Scientist: How does an antibody grip a surface where arginines and lysines mingle with acidic and hydrophobic side chains? That is the problem posed by small ribosomal subunit protein bS18.

The target sequence: MKNRRVPRKKTNPLLGVGYVDYKDTDLLRRFISDRGKIRSRRVTGVTVQQQRQLARAIKNAREMALLPYSSRAR

The starting antibody Fv: VH: QVQLVQSGAEVKKPGSSVKVSCKASGGIFRKRLYSWVRQAPGQGLEWMGGISPITGKINYAQKFQGRVTITADESTSTAYMELSSLRSEDTAVYYCARGSTGHSSLEFWGQGTLVTVSS VL: DIVMTQSPDSLAVSLGERATINCKSSQSLSLFDGGNNWLAWYQQKPGQPPKLLIYWASKRASGVPDRFSGSGSGTDFTLTISSLQAEDVAVYYCQQYFSKPYTFGQGTKVEIK

Modelled complex:
């Protein structure tokens, strides 16, 4: 008797988004944990290319002081 | 220290417009997100819209679409909200608020501006 | 628009007792499993602007006493005041900031019994 689990369907939250703008901090914050880590593709379901775009955009936003490196900004 | 200081109370006639200012200090003005929230006497809080000065992106609640204009002036570090075609039900305290850069919640609030609409 | 519904509308609690306020959203406030819940709680005392208490459903804002705690996920959220103090008499609002337009619950008035 086969016991096969049906894979859980992940919805890519960036589906149809062609450009990840570092100035769109509301979008970027969705992909950062409360400790300041960029959430993994396993959790978010974004593509490898989207993950690279997110990483670049988040780095740029932090360098421009649009996002903190930690969510507990003083 | 973050501080949001709003313009003073106003009394307006129906059909007119009001423009409320919110001068920000603390942090870099254009790198912050600003919202406008109103509260009619004895009522709850109502988000009207918000602006990102650095992107120029503006969002309005549909209820106010066509009557509200939100702007920002980087040179004076001031956000503005203008509400037109005023009615008596627009009598409220109007707040500006700034989202935290870390979590986006409305962490900093102005003192509020009472706008009274009466004939 | 995401509808935010609080219960109860008002609550009378003896000093030192627990106050519990519920908030329900018309849709999930989390973008993916394990992501943050984009829900905040505010306290408003008469004649004052609202004050942020809780963000991301469960994180206390700076300077907020630890008797205030938030919990819940998805569509169901709770604010708890573990030991009510006299200065906690206020109206409490939940607010989603998951998608625009941002929306508030109708408020819960907390009073001393």
């Amino acid at each position: 008797m086969k016991n096969r689990r049906v894979p859980r369907k992940k919805t890519n939250p960036l589906l149809g988004v062609g450009y990840v703008d570092y100035k769109d901090t509301d979008l970027l914050r969705r992909f950062i944990s409360d400790r300041g880590k960029i959430r993994s593709r396993r959790v978010t379901g974004v593509t490898v290319q989207q993950q690279r775009q997110l990483a670049r955009a988040i780095k740029n936003a932090r360098e421009m002081a649009l996002l903190p490196y930690s969510s507990r900004a003083r | 220290q973050v501080q949001l200081v709003q313009s003073g109370a106003e009394v307006k006639k129906p059909g007119s417009s009001v423009k409320v200012s919110c001068k920000a200090s603390g942090g870099i003005f254009r790198k912050r997100l600003y919202s406008w929230v109103r509260q009619a006497p004895g009522q709850g809080l109502e988000w009207m819209g918000g602006i990102s000065p650095i992107t120029g992106k503006i969002n309005y609640a549909q209820k106010f679409q066509g009557r509200v204009t939100i702007t920002a002036d980087e040179s004076t570090s001031t956000a503005y909200m203008e509400l037109s075609s005023l009615r008596s039900e627009d009598t409220a305290v109007y707040y500006c608020a700034r989202g935290s850069t870390g979590h986006s919640s409305l962490e900093f609030w102005g003192q509020g501006t009472l706008v009274t609409v009466s004939s | 628009d995401i509808v935010m519904t609080q219960s109860p509308d008002s609550l009378a609690v003896s000093l030192g007792e627990r106050a519990t306020i519920n908030c329900k959203s018309s849709q999930s406030l989390s973008l993916f499993d394990g992501g943050n819940n984009w829900l905040a709680w505010y306290q408003q005392k008469p004649g004052q602007p609202p004050k942020l208490l809780i963000y991301w459903a469960s994180k206390r804002a700076s300077g907020v006493p630890d008797r205030f705690s938030g919990s819940g996920s998805g569509t169901d959220f709770t604010l708890t005041i573990s030991s009510l103090q006299a200065e906690d008499v206020a109206v409490y609002y939940c607010q989603q900031y998951f998608s625009k337009p941002y929306t508030f619950g109708q408020g819960t008035k907390v009073e001393i019994k």

Colleague: Every structure here is computed, and each verdict on binding comes from a prediction, not a measurement. Numbering runs sequentially along each chain.

Scientist: Is the light-chain G35D variant predicted to bind more tightly than the parent sequence?

Colleague: No, far less tightly. Gly35, in CDR-L1, only grazes target Arg39. An aspartate might seem a natural partner, but the complex cannot be modelled reliably. The loop may need glycine's flexibility.

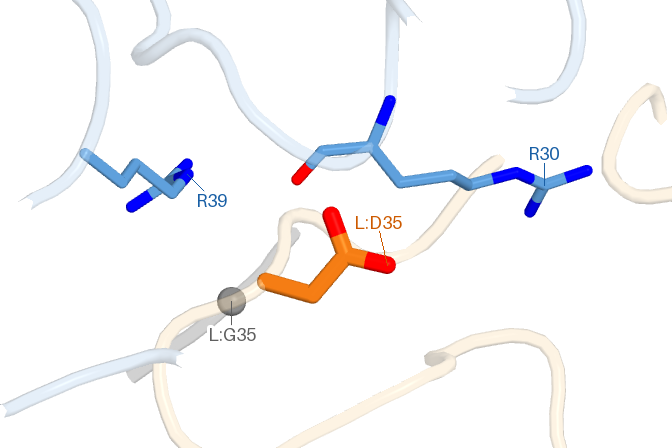
Light-chain G35D near target Arg30 and Arg39, with the old side chain gray, the new one orange and target residues blue. Throughout, dashed lines are the polar contacts of just the one model drawn; the description keeps to bonds found in a majority of the models.

Scientist: Is the heavy-chain K31R variant a weaker or stronger partner?

Colleague: Neither, the prediction suggests, so Lys31 stays. Both residues, in CDR-H1, hydrogen-bond to the backbone of target Met64 and rest against Leu66, though arginine loses contact with Ala65. Either long hydrogen-bond donor seems to serve.

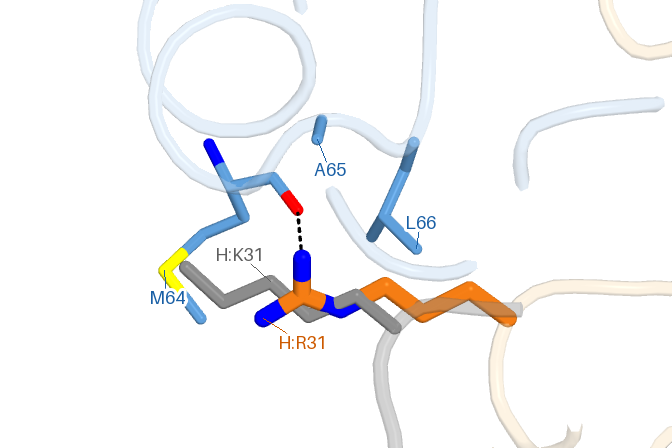
Heavy-chain K31R with target Met64, Ala65 and Leu66.

Scientist: Does light-chain G34K bring about stronger binding?

Colleague: No, predicted binding weakens. The backbone of Gly34 hydrogen-bonds to target Arg39, and with lysine no dependable arrangement emerges. Added bulk or positive charge could be responsible.

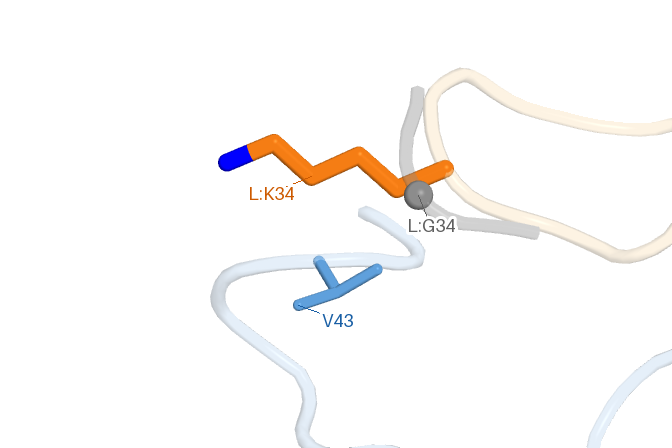
Light-chain G34K with target Val43.

Scientist: Does light-chain D33Y tighten the modelled binding?

Colleague: No, it loosens it. Asp33, also in CDR-L1, forms a salt bridge with target Arg8. Tyrosine lacks that charge, and the variant's placement on the target is uncertain.

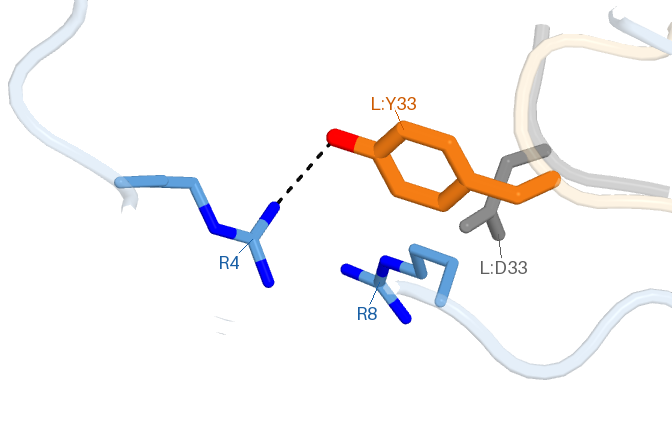
Light-chain D33Y with target Arg4 and Arg8.

Scientist: Does light-chain G34F make a weaker or stronger partner?

Colleague: Much weaker, by prediction. No trustworthy model shows what becomes of the backbone bond to target Arg39. Since both a charged and an aromatic replacement cost binding, I infer that this spot has little room or needs a backbone shape that glycine adopts easily.

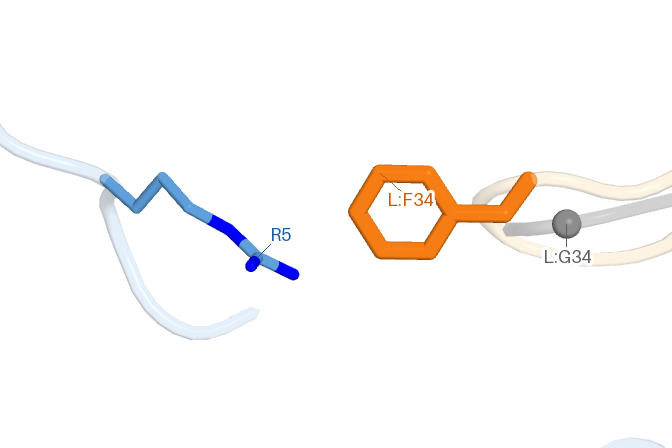
Light-chain G34F with target Arg5.

Scientist: Does stronger binding result from light-chain N36D?

Colleague: No, predicted binding matches the parent sequence, which is kept. The hydrogen bond from Asn36 to target Arg39 becomes a salt bridge. Heavy-chain Ser104 and light-chain Phe98 gain contacts, but light-chain Asp33 loses target Arg8 and light-chain Tyr97 loses its backbone bond to target Arg30. These shifts may cancel.

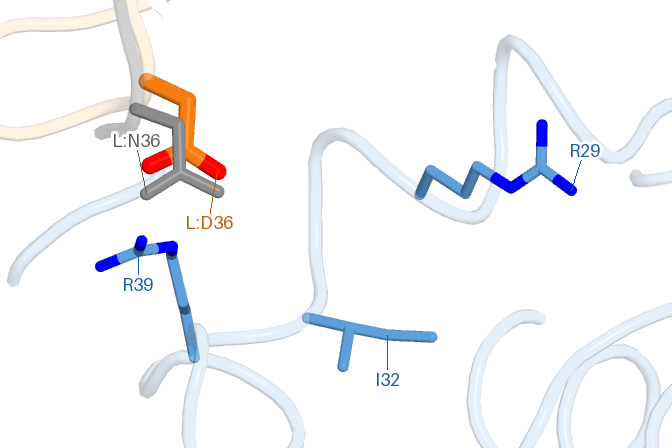
Light-chain N36D with target Arg29, Ile32 and Arg39.

Scientist: Is the light-chain D33L variant expected to bind more tightly?

Colleague: No, less tightly. Leucine cannot bridge to target Arg8 either, and the binding geometry is again unresolved. Yet the previous round loses that bridge without penalty, so aspartate may matter for the loop's shape or polarity too.

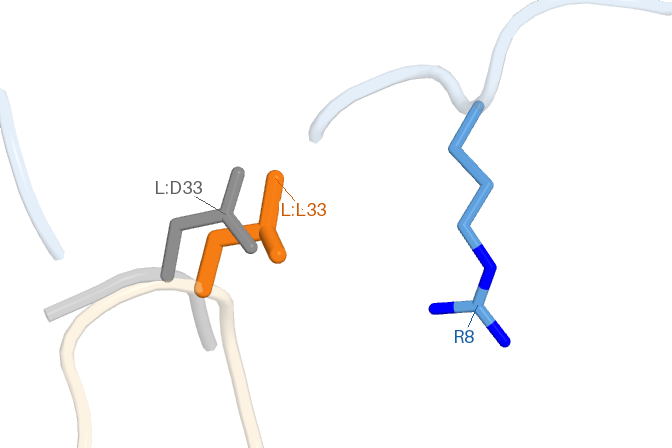
Light-chain D33L with target Arg8.

Scientist: Is the heavy-chain G102L variant weaker or stronger?

Colleague: Stronger, the prediction says, and it becomes the parent sequence. Gly102, in CDR-H3, brushes target Arg29, Pro68 and Ser71, while leucine brushes just the first two. Those contacts do not explain the gain, though leucine might restrain the loop.

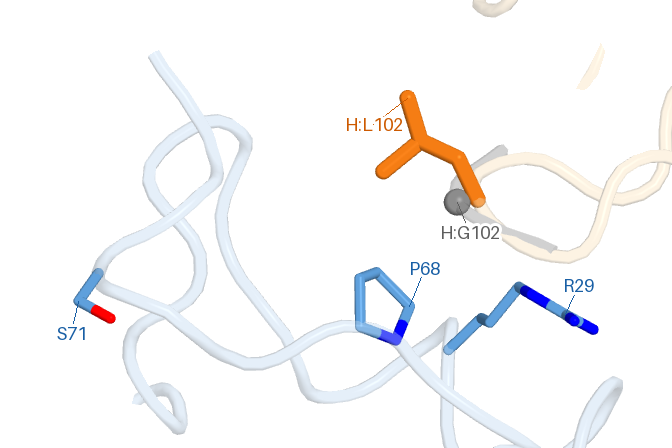
Heavy-chain G102L with target Arg29, Pro68 and Ser71.

Scientist: Does light-chain F32P strengthen binding?

Colleague: No, computed binding weakens sharply. The Phe32 ring in CDR-L1 nestles against target Phe31, Arg39, Val43 and Thr44. With proline the complex has no convincing structure, plausibly because it removes that broad surface and constrains the backbone.

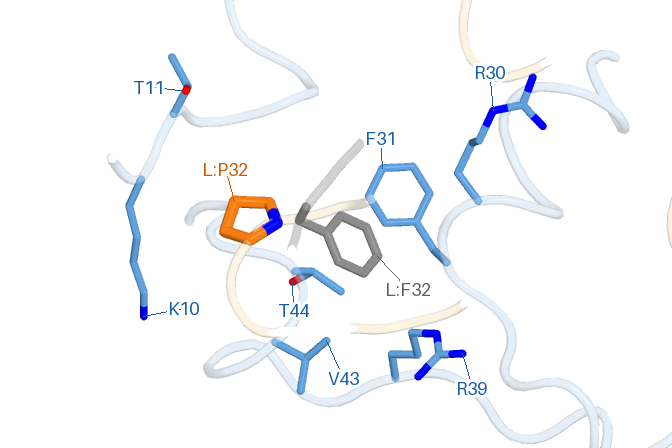
Light-chain F32P with target Lys10, Thr11, Arg30, Phe31, Arg39, Val43 and Thr44.

Scientist: Does the light-chain W38E variant hold the target more tightly?

Colleague: No, about as tightly in the model, so tryptophan stays. Trp38 lies against target Arg29 and Arg30, whereas glutamate touches only Arg30 and forms a salt bridge with it. Amid small shifts elsewhere, charge pairing seems to make up for the missing ring.

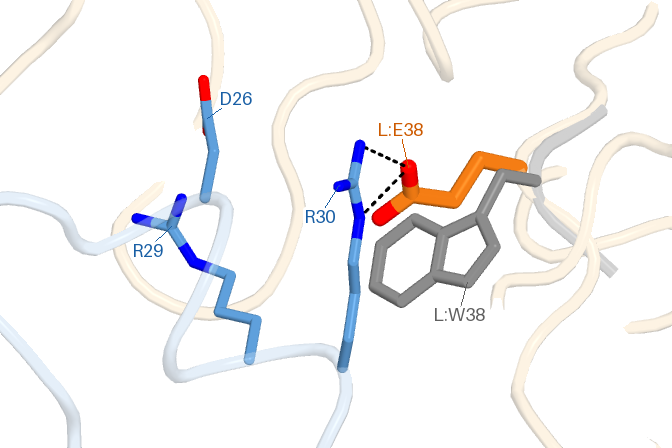
Light-chain W38E with target Asp26, Arg29 and Arg30.

Scientist: Does heavy-chain I54F give a weaker or stronger partner?

Colleague: A stronger one, as modelled, and it joins G102L in the parent sequence. Ile54, in CDR-H2, contacts target Lys23 and Leu66. Phenylalanine keeps both and reaches Met64, probably covering more nonpolar surface. Heavy-chain Lys31 also settles against Met64, and heavy-chain Arg32 bonds to the backbone of target Ala65, although light-chain Tyr97 loses its bond to target Arg30.

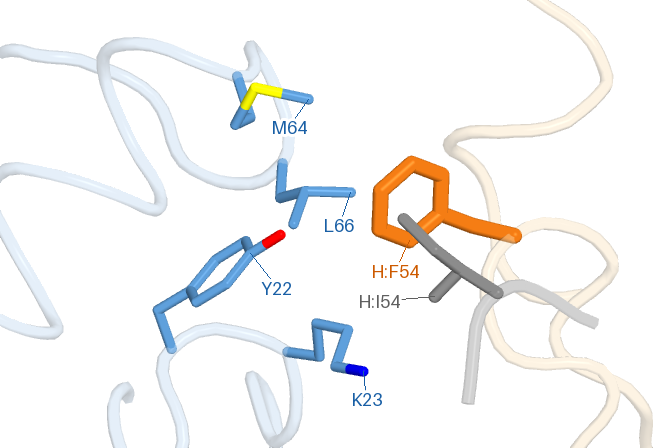
Heavy-chain I54F with target Tyr22, Lys23, Met64 and Leu66.

Scientist: Does light-chain F98L bring about stronger binding?

Colleague: No, binding is predicted to weaken. Either residue at this CDR-L3 position hydrogen-bonds to target Arg30 through its backbone. Light-chain Tyr97 regains its own bond, while heavy-chain Ser104 slips off target Arg29. The cause is unclear, but the ring may support neighbouring loops.

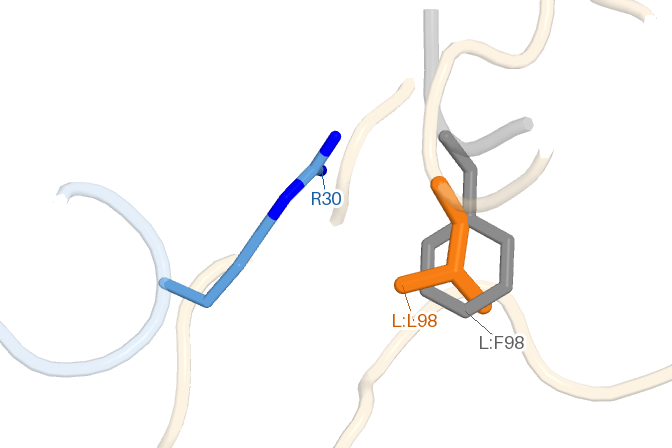
Light-chain F98L with target Arg30.

Scientist: Is binding expected to be tighter with light-chain K100A?

Colleague: No, looser. Lys100, in CDR-L3, forms a salt bridge with target Asp26, while alanine makes no lasting contact. Extra packing by light-chain Leu31 and Phe32 apparently cannot replace that charge pair.

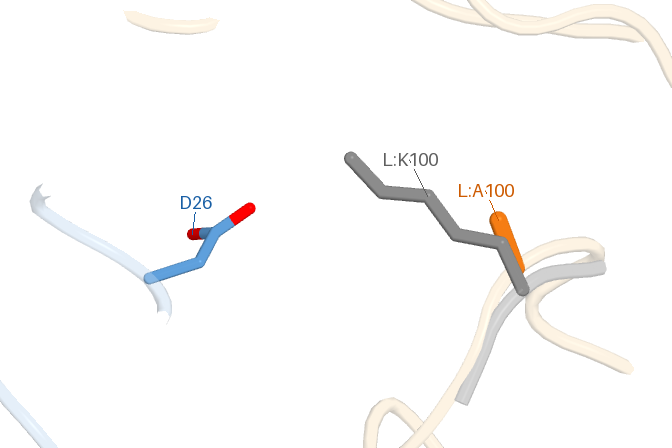
Light-chain K100A with target Asp26.

Scientist: Is the heavy-chain L33D variant a weaker or stronger partner?

Colleague: Stronger, according to the prediction, so this substitution is carried forward. Leu33, in CDR-H1, skims target Thr25, Asp26 and Arg29. Aspartate sits near Asp26, a like charge, so its own contacts do not explain the gain. Light-chain Leu31 and Phe32 gain packing on target Phe31 and Arg30, respectively, but they do so with K100A too.

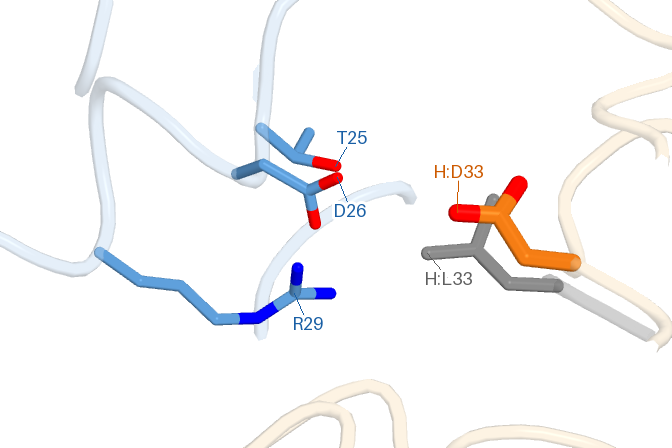
Heavy-chain L33D with target Thr25, Asp26 and Arg29.

Scientist: Does light-chain Y102R lead to stronger binding?

Colleague: No, computed binding stays about level, and tyrosine is retained. Tyr102, in CDR-L3, hardly reaches target Asp26, and arginine finds no steady partner. An opposite charge nearby seems to add little unless it actually pairs.

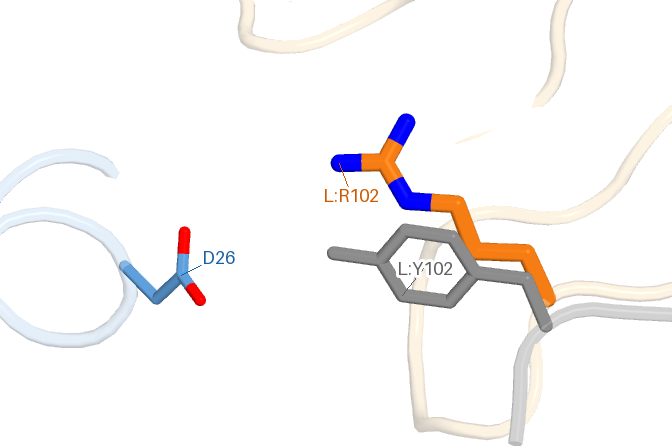
Light-chain Y102R with target Asp26.

Scientist: Does the heavy-chain S104D variant bind more tightly?

Colleague: No, the prediction is far less tightly. Ser104, in CDR-H3, rests against target Arg29. Aspartate keeps that contact and adds a salt bridge, but also approaches target Asp26, while heavy-chain Leu102 loses target Ser71. Repulsion may outweigh the bridge and some new packing elsewhere, especially with heavy-chain Asp33 already near Asp26.

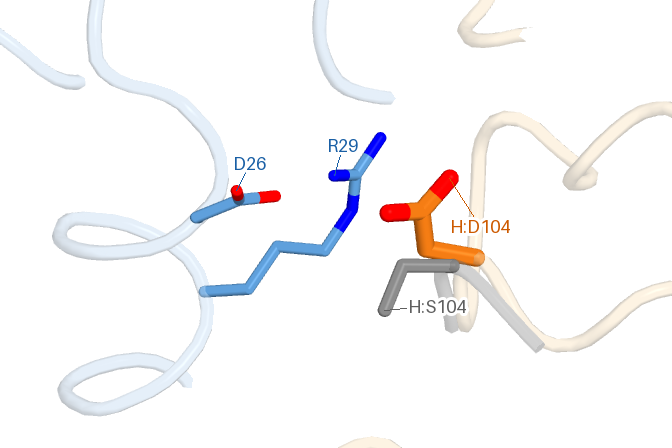
Heavy-chain S104D with target Asp26 and Arg29.

Scientist: Which design comes out best?

Colleague: The one with heavy-chain L33D+I54F+G102L. It is predicted to bind far better than the starting antibody, with moderate confidence in the modelled interface.

Its sequence: VH: QVQLVQSGAEVKKPGSSVKVSCKASGGIFRKRDYSWVRQAPGQGLEWMGGISPFTGKINYAQKFQGRVTITADESTSTAYMELSSLRSEDTAVYYCARGSTLHSSLEFWGQGTLVTVSS VL: DIVMTQSPDSLAVSLGERATINCKSSQSLSLFDGGNNWLAWYQQKPGQPPKLLIYWASKRASGVPDRFSGSGSGTDFTLTISSLQAEDVAVYYCQQYFSKPYTFGQGTKVEIK

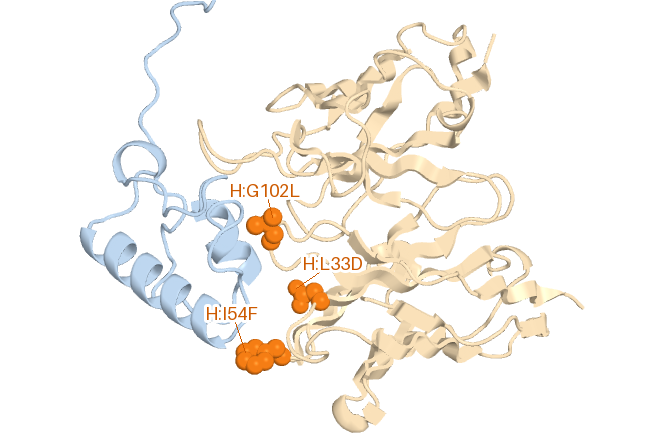
The whole final complex, with the target pale blue, the binder pale orange and side chains that differ from the start as orange spheres.

Scientist: What does this target want from a binder?

Colleague: In the light chain, the predictions favor an aromatic ring at 32 against the patch around target Phe31 and Val43, aspartate at 33, and glycines at 34 and 35. They also favor phenylalanine at 98 beside target Arg30 and lysine at 100 paired with target Asp26. Position 36 accepts asparagine or aspartate, and 38 tryptophan or glutamate.

In the heavy chain, they favor lysine or arginine at 31 for the backbone of target Met64, and phenylalanine at 54 against target Lys23 and Leu66. Leucine suits 102, where it ends up against target Pro68 and Ser71. Aspartate helps at 33 for unclear reasons, while 104 prefers small, neutral serine.

The predictions argue against replacing those light-chain glycines, putting proline at light-chain 32, or assuming every target arginine wants an acid. A new salt bridge can accompany weaker predicted binding when the same carboxylate also crowds target Asp26.